# Substitutions at the interface of an antibody Fv with fasciclin

The starting design was an antibody Fv that met its target, a bacterial fasciclin, with loops from both chains. Every structure and binding outcome described here was computed, and none was measured.

Target sequence: MGDSIVDIAVADGRFTTLVAAVQAAGLAETLAGEGSFTVFAPTDDAFAALPEGTVEGLLNDIPALTDILLYHVVDGAVPAETVVTLDSATTLQGSDVTIEVRDGNVFLNGDVQVIITDIQASNGIIHVIDGVLLPQ

Starting design: VH: QVQLVQSGAEVKKPGSSVKVSCKSSGGTYSIYIVSWVRQAPGQGLDWMGGILPEFEAAAYAQKFQGRVTISADIFSNTAYMELNSLTSEDTAVYFCARLDIRTGGEYKEVWGQGTTVTVSS VL: QSALTQPPAVSGTPGQRVTISCSGSDSIDPNAEFNWYQQFPGTAPKLLIYSNNKRPSVVPDRFSGSKSGTSASLAISGLQSEDEAEYYCAAMDYILKGRVFGGGTQLTVL

Co-folded model of the target and the binder:
């Protein structure tokens, strides 16, 4: 009983692909449990913009899915006011996401925009993004 | 093609509990979210919570927290909503709604027929 | 008091265009996405618009949605007598961490 990152995503209903992917990769317990995380959460529209069949393929390739999901997670609660001061953030996947501010908007890896910031969860912060981050 | 069938109407006394079921049939998707929404007579829609049955991940509206339990049985494709400590203000039609995970295309959201719960002494 | 405010009633005549408004309180994020639902008496709601302005394929294109900041609008063009129903907007409230519905708007077709 709480409002963990996973619980908020289930309630929202715009993150059905993300929630299904997190559980398929075995990451739901990790992200619902102890610790503090920052999740850059793609909407279902963001996933739908991927080439047809991409999500289905990843659900059948758990190592690749896990790699991509962990690339959306940063250890620690990083509010938007901190994000805008950084040139990059190291993800749980191990690679960096680049960060750029253009006209008051935050862009990740050049073209993925943060559209809602600072959604507070019991175990961290959610920032909603309009594209799927792929490790470079 | 997914259809939701809810359990039948119930008449309850104050202080008791009610458990409403919502069974999915048809379609090809196995991963979905079930939401529970109620509507008191002459009133609007009131979100109670939801569950992703495959993962046992449930979320609750703050106003119902502590009184409502949302659960599911993935083998029977049935979700449940149990509301305890009933008062006359809980008299309402209780709906379930299913939202299939979206891997492309449009959202597919279907609703059950509703279950009338009447709380009276 | 709902975080989403709708007029309680609107009316129109067949063939006309009507608009139903939905105003979000300060608790609704400026980039929140709005859904719209249609409900006939004695039946369950039906999803009409999602993601502010997107329409399921089964919904006629005379239904459209738009959004400006925390306010959303449903437009119905070519109004028909069978459009007489209750209409609800909905959005996520990230302060309450739950879904919220507007109070509903009864559309009467004269």
């Amino acid at each position: 009983m709480g409002d963990s990152i996973v619980d908020i995503a289930v309630a929202d209903g715009r993150f059905t692909t993300l929630v299904a992917a997190v559980q398929a990769a075995g990451l739901a317990e990790t992200l619902a449990g102890e610790g503090s995380f920052t999740v850059f959460a793609p909407t279902d529209d963001a996933f739908a913009a991927l080439p047809e069949g991409t999500v289905e393929g990843l659900l059948n390739d758990i190592p690749a899915l896990t790699d991509i999901l962990l690339y959306h997670v940063v250890d620690g609660a990083v509010p938007a006011e901190t994000v805008v001061t950084l040139d990059s953030a190291t993800t749980l996947q191990g690679s960096d996401v680049t960060i750029e501010v253009r006209d008051g908007n935050v862009f990740l890896n050049g073209d993925v925009q943060v559209i809602i910031t600072d959604i507070q969860a019991s175990n961290g912060i959610i920032h909603v993004i309009d594209g799927v981050l792929l490790p470079q | 093609q997914v259809q939701l069938v809810q359990s039948g109407a119930e008449v309850k006394k104050p202080g008791s509990s009610v458990k409403v079921s919502c069974k999915s049939s048809g379609g090809t998707y196995s991963i979905y979210i079930v939401s529970w929404v109620r509507q008191a007579p002459g009133q609007g829609l009131d979100w109670m919570g939801g569950i992703l049955p495959e993962f046992e991940a449930a979320a609750y509206a703050q106003k119902f927290q502590g009184r409502v339990t949302i659960s599911a049985d993935i083998f029977s494709n049935t979700a449940y909503m149990e509301l305890n400590s009933l008062t006359s203000e809980d008299t309402a039609v209780y709906f379930c709604a299913r939202l299939d995970i979206r891997t492309g295309g449009e959202y597919k959201e279907v609703w059950g027929q509703g279950t009338t719960v009447t709380v009276s002494s | 008091q709902s975080a989403l405010t709708q007029p309680p009633a609107v009316s129109g005549t067949p063939g006309q265009r009507v608009t139903i408004s939905c105003s979000g309180s300060d608790s609704i994020d400026p980039n929140a996405e709005f859904n719209w639902y249609q409900q006939f008496p004695g039946t369950a709601p039906k999803l009409l618009i999602y993601s502010n302005n997107k329409r399921p394929s089964v919904v006629p294109d005379r239904f459209s949605g738009s959004k400006s900041g925390t306010s959303a609008s449903l437009a119905i063009s070519g109004l028909q007598s069978e459009d007489e129903a209750e209409y609800y907007c909905a959005a996520m409230d990230y302060i309450l961490k739950g879904r919220v519905f507007g109070g509903g708007t009864q559309l009467t077709v004269l």

Binder residues carry H: (heavy) or L: (light), and target residues have no prefix; numbering is sequential along each chain.

In the starting model, H:Ile33, H:Leu52, H:Phe55 and H:Ala59 covered a largely nonpolar helical surface around Val10, Ala11 and Val19. The light chain reached Ile115, Ile116 and Ile119, while L:Tyr94 hydrogen-bonded to Asp12 and Arg14. CDR-H3 and CDR-L2 met the acidic pair Asp44 and Asp45.

## 1. H:Ala59→Trp/L:Lys54→Tyr

When H:Ala59→Trp/L:Lys54→Tyr was modeled, the complex was greatly destabilized. The CDR-H2 alanine had rested against Asp7 and Ala11, and the CDR-L2 lysine had formed a salt bridge with Asp45. The mutant could not be placed reliably, perhaps because the indole crowded the helix, the charge pair was lost, or both.

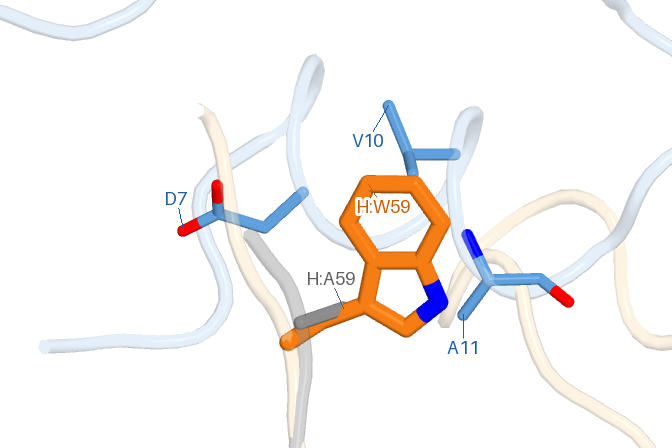
H:Ala59→Trp is overlaid near Asp7, Val10 and Ala11, with the old side chain gray, the new one orange and target residues blue. Each close-up shows one of several predicted models, with close polar atoms joined by dashes; a bond that most other predictions lack is treated as absent in the text.

## 2. H:Ile33→Glu/H:Ala57→Leu/H:Ala59→Lys

Carrying H:Ile33→Glu/H:Ala57→Leu/H:Ala59→Lys, the Fv was predicted to bind far less readily, and the starting design remained the incumbent. H:Ile33 in CDR-H1 had contacted Val10, and both alanines lay along the same helix. No dependable structure emerged; two charges and added bulk plausibly suited this close, mostly nonpolar contact poorly.

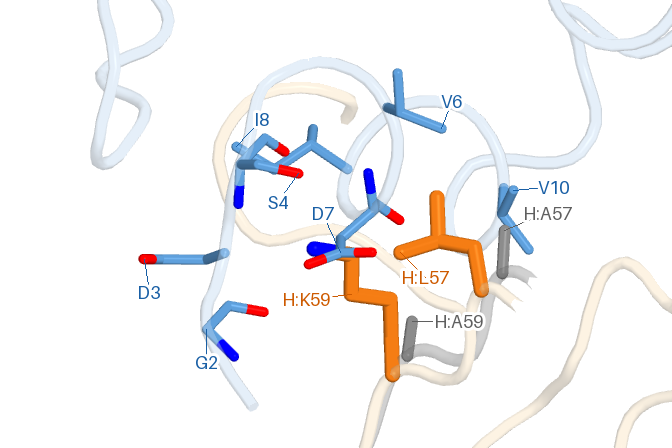
H:Ala59→Lys and H:Ala57→Leu are overlaid near Val6, Asp7 and Val10.

## 3. H:Ile101→Asn/L:Ser51→Lys

H:Ile101→Asn/L:Ser51→Lys gave a better predicted binder, which became the incumbent. In CDR-H3, isoleucine had touched Thr16 and Ala20, whereas asparagine hydrogen-bonded to Asp44. In CDR-L2, lysine replaced serine's hydrogen bond to Asp45 with a salt bridge. Complementing the acidic pair apparently outweighed the nonpolar contacts surrendered, although neither substitution was tested alone.

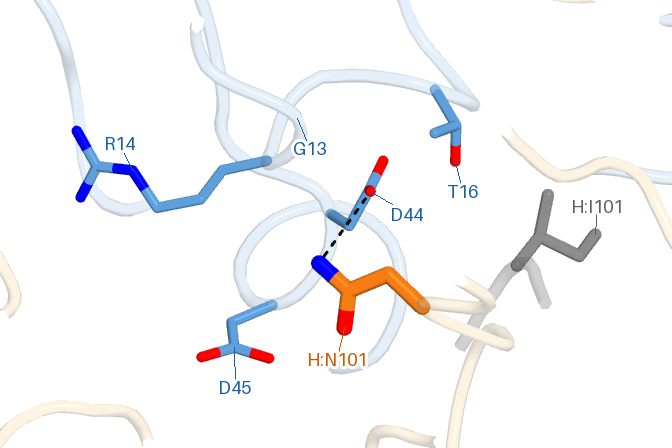
H:Ile101→Asn is shown with Thr16, Asp44 and Asp45.

## 4. H:Leu52→Arg/H:Ala57→Gln/L:Asp29→Asn

With H:Leu52→Arg/H:Ala57→Gln/L:Asp29→Asn, predicted engagement was severely impaired. H:Leu52 in CDR-H2 had lain against Thr16 and Val19, H:Ala57 had grazed the surface nearby, and L:Asp29 in CDR-L1 had touched Ile116. Burying arginine in place of leucine may have been costly, but the mutant gave no trustworthy geometry to confirm this.

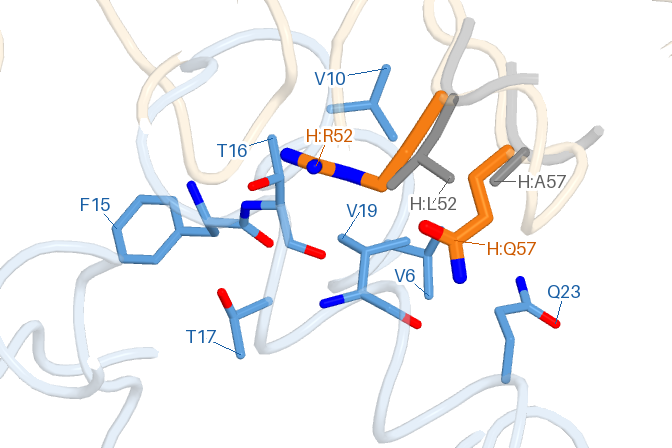
H:Leu52→Arg and H:Ala57→Gln are overlaid near Val10, Thr16, Val19 and Gln23.

## 5. H:Ala59→Gly/L:Lys51→Arg

Introducing H:Ala59→Gly/L:Lys51→Arg destabilized the modeled complex. Alanine had fitted against Asp7, Val10 and Ala11, whereas glycine only brushed the first two. Since arginine kept the Asp45 salt bridge, the missing methyl group and a looser backbone seemed the likelier explanation.

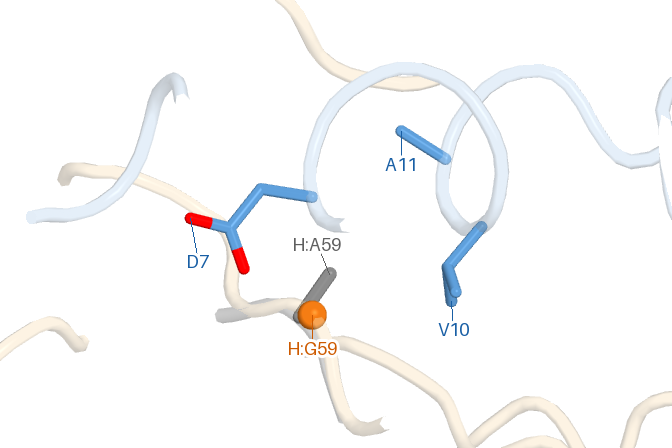
H:Ala59→Gly is shown with Asp7, Val10 and Ala11.

## 6. H:Gly50→Ala/H:Leu52→Trp/L:Tyr94→Leu

The H:Gly50→Ala/H:Leu52→Trp/L:Tyr94→Leu mutant was expected to bind much less readily, and its placement was uncertain. Both CDR-H2 substitutions added volume near Val10, Thr16 and Val19. In CDR-L3, leucine could not reproduce tyrosine's hydrogen bonds to Asp12 and Arg14. Either crowding or lost polar contacts could have been responsible.

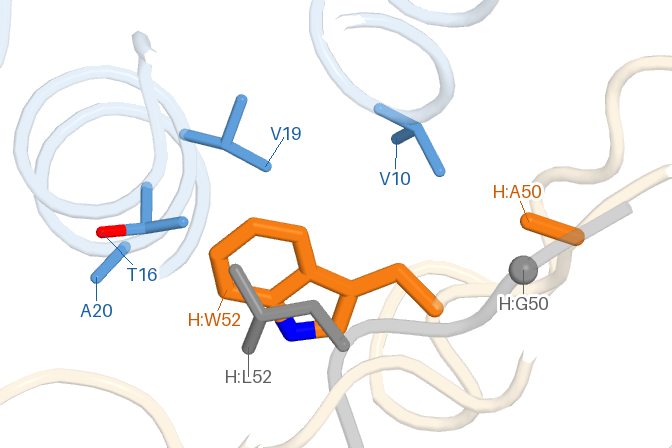
H:Leu52→Trp and H:Gly50→Ala are shown with Val10, Thr16, Val19 and Ala20.

## 7. L:Asn31→Asp/L:Tyr94→Arg

L:Asn31→Asp/L:Tyr94→Arg yielded a far worse predicted binder, with no reliable arrangement on the target. L:Asn31 in CDR-L1 had hydrogen-bonded to the Ile115 backbone, and aspartate lacked its donor group. Arginine in place of tyrosine would have brought positive charge beside Arg14, Ile116 and Ile119, probably a second mismatch.

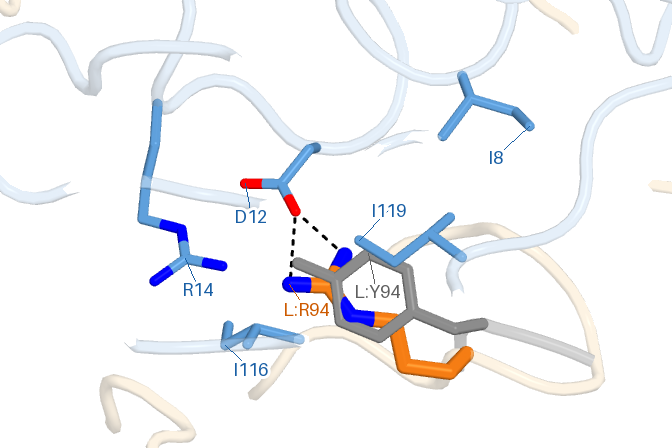
L:Tyr94→Arg is shown with Asp12, Arg14, Ile116 and Ile119.

## 8. H:Leu52→Asn/L:Asp29→Asn

Once the Fv took on H:Leu52→Asn/L:Asp29→Asn, its computed engagement fell sharply, leaving its position unresolved. Asparagine is close to leucine in size, which suggested that the contact with Thr16 and Val19 needed nonpolar character. However, the substitution beside Ile116, L:Asp29→Asn, also occurred in mutant 4 and could have contributed both times.

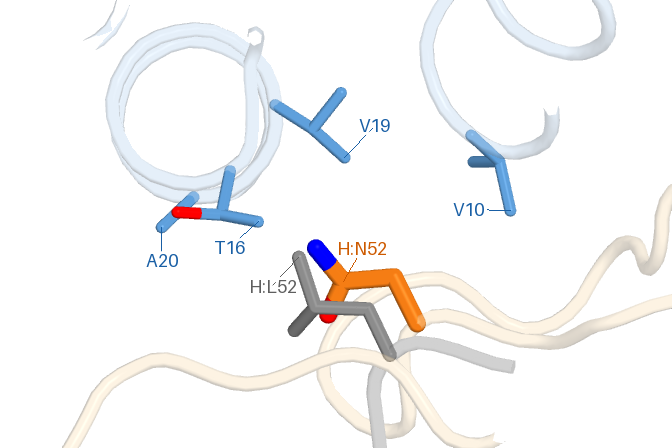
H:Leu52→Asn is shown with Val10, Thr16, Val19 and Ala20.

## 9. H:Ala57→Val/L:Ala32→Thr/L:Glu33→Ile

When H:Ala57→Val/L:Ala32→Thr/L:Glu33→Ile was modeled, the complex was stabilized, and this mutant became the incumbent. Valine settled against Val10 and Gln23, which alanine had scarcely reached, and threonine made a glancing contact with Ile116. Isoleucine in CDR-L1 stayed against Arg14, giving up glutamate's salt bridge but removing a negative charge near Asp45. Closer packing and reduced repulsion may both have helped.

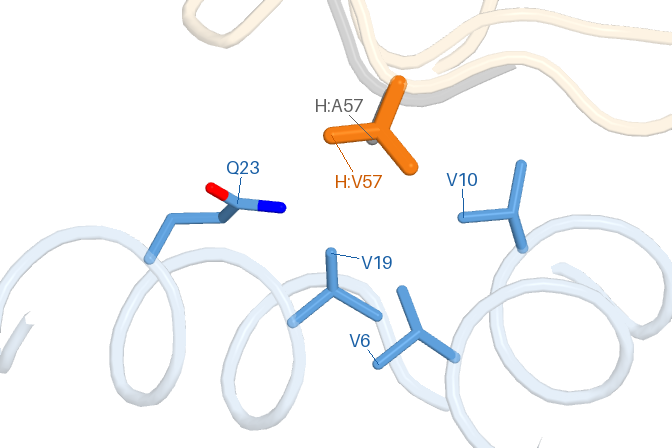
H:Ala57→Val is shown with Val6, Val10, Val19 and Gln23.

## 10. H:Leu99→Lys/L:Arg99→Pro

Bearing H:Leu99→Lys/L:Arg99→Pro, the Fv was predicted to bind far less readily. H:Leu99 had made no persistent contact in the incumbent, while L:Arg99 in CDR-L3 had hydrogen-bonded to the Asp12 backbone. The mutant sat differently, with both new residues meeting Asn60, which suggested that the original fit had been disrupted.

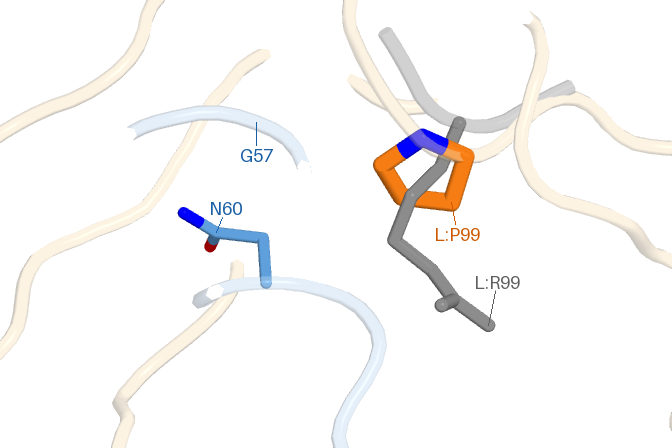
L:Arg99→Pro is shown with Gly57 and Asn60.

## 11. H:Leu99→Lys/H:Tyr107→Arg/L:Lys54→Arg

H:Leu99→Lys/H:Tyr107→Arg/L:Lys54→Arg produced a much poorer predicted binder that could not be positioned with confidence. None of the replaced residues consistently touched the target in the incumbent, so contacts did not explain the result. The new charges might have disturbed the shape of CDR-H3.

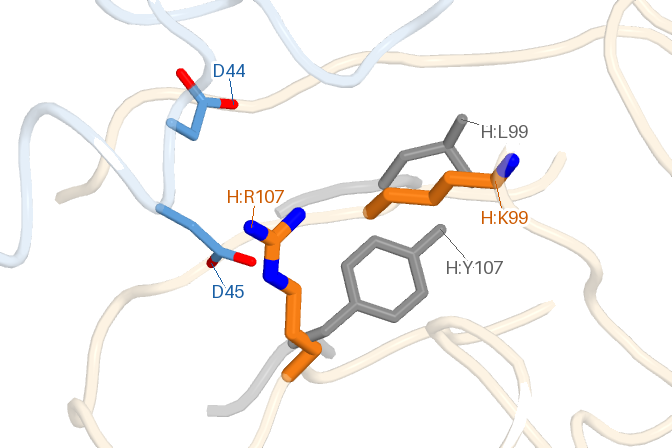
H:Tyr107→Arg and H:Leu99→Lys are overlaid near Asp44 and Asp45.

## 12. H:Ser30→Asp/L:Arg99→Pro

With H:Ser30→Asp/L:Arg99→Pro, expected engagement was greatly impaired, and no credible complex emerged. H:Ser30 in CDR-H1 had lacked a stable contact, whereas proline removed the arginine that bonded to Asp12 and may have distorted CDR-L3. Its presence in mutant 10 as well made proline the stronger suspect, without isolating it.

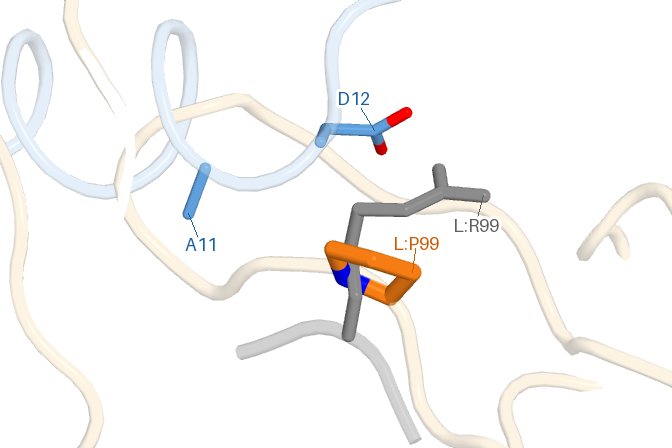
L:Arg99→Pro is overlaid near Ala11 and Asp12.

## 13. H:Thr103→Arg/L:Lys54→Arg

Modeling H:Thr103→Arg/L:Lys54→Arg left the stability of the complex about the same, and the incumbent was retained. In CDR-H3, where threonine had made no lasting contact, arginine reached Val55 and formed a salt bridge with Glu56. Neither residue at L:54 engaged the target steadily. The new charge pair may have barely repaid the cost of displacing water and ordering a long side chain.

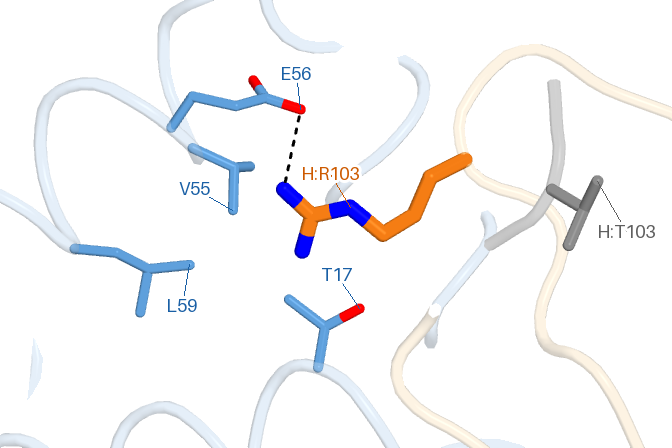
H:Thr103→Arg is shown with Val55, Glu56 and Leu59.

## 14. H:Ile33→Leu/H:Thr103→Arg

The H:Ile33→Leu/H:Thr103→Arg mutant was predicted to bind more readily and became the incumbent. This time arginine hydrogen-bonded to the Leu50 backbone. Leucine touched Val10, Gly13 and Thr16 more lightly than isoleucine had, and H:Ala59 lost Ala11, but H:Ile31 gained Thr16 and Thr17, and H:Leu52 gained Val10. Comparison with mutant 13 suggested that leucine, alone or with arginine, let the neighboring loops settle better.

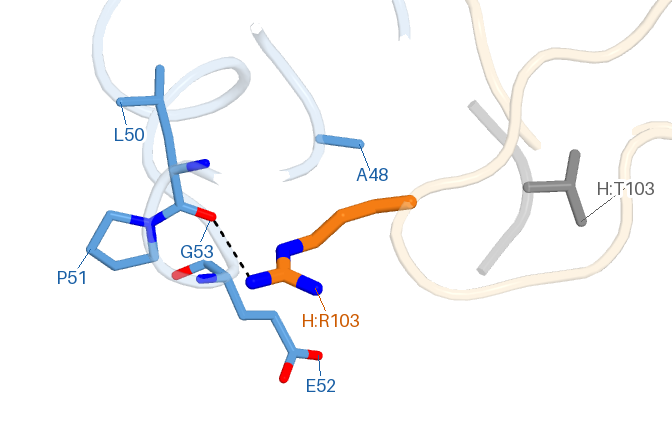
H:Thr103→Arg is shown with Ala48, Leu50, Pro51 and Glu52.

## 15. H:Ala59→Asp/L:Tyr94→Asp

H:Ala59→Asp/L:Tyr94→Asp gave a far weaker predicted binder with no well-defined orientation. Alanine had adjoined Asp7 and Val10, while tyrosine had covered Ile8 and Ile119 and bonded to Asp12 and Arg14. Each substitution thus put a carboxylate near both a target aspartate and nonpolar side chains, probably an unfavorable setting.

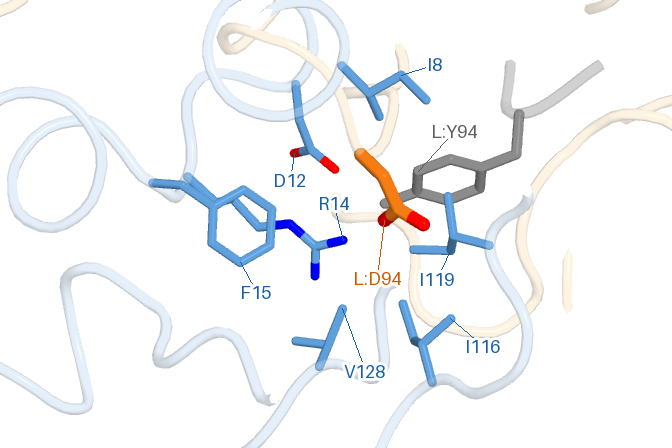
L:Tyr94→Asp is overlaid near Ile8, Asp12, Arg14 and Ile119.

## The resulting design and the target's preferences

Mutant 14 was the best overall, with predicted binding far better than that of the starting design. It carried H:Ile33→Leu/H:Ala57→Val/H:Ile101→Asn/H:Thr103→Arg and L:Ala32→Thr/L:Glu33→Ile/L:Ser51→Lys.

Final design: VH: QVQLVQSGAEVKKPGSSVKVSCKSSGGTYSIYLVSWVRQAPGQGLDWMGGILPEFEVAAYAQKFQGRVTISADIFSNTAYMELNSLTSEDTAVYFCARLDNRRGGEYKEVWGQGTTVTVSS VL: QSALTQPPAVSGTPGQRVTISCSGSDSIDPNTIFNWYQQFPGTAPKLLIYKNNKRPSVVPDRFSGSKSGTSASLAISGLQSEDEAEYYCAAMDYILKGRVFGGGTQLTVL

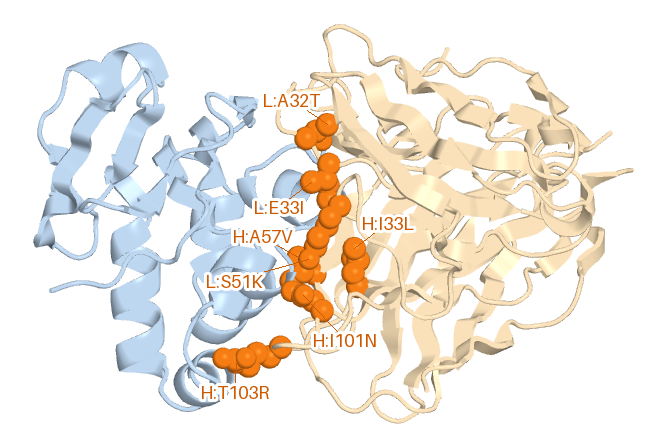
The final complex is shown with the target pale blue, the binder pale orange and the substituted side chains as orange spheres.

Because substitutions came in groups, preferences at single positions remained inferences. Against the helices bearing Val10 and Val19, the predictions favored closely fitting nonpolar side chains: H:Ile31, H:Leu52, H:Phe55, H:Val57 and the small H:Ala59. At Asp44 and Asp45, they favored a hydrogen-bond donor at H:101, a positive charge at L:51 and an uncharged residue at L:33. The best models also kept L:Tyr94, with its ring and hydroxyl, L:Arg99 beside Asp12, and the bonds from L:Asn31 and L:Lys97 to the target backbone.

The predictions disfavored designs with charge or bulk at H:59, polar or oversized residues at H:52, lysine at H:99, proline at L:99, or any tested replacement of L:Tyr94. Overall, they favored snug nonpolar packing bordered by matched polar groups, while an added peripheral salt bridge did not guarantee a gain.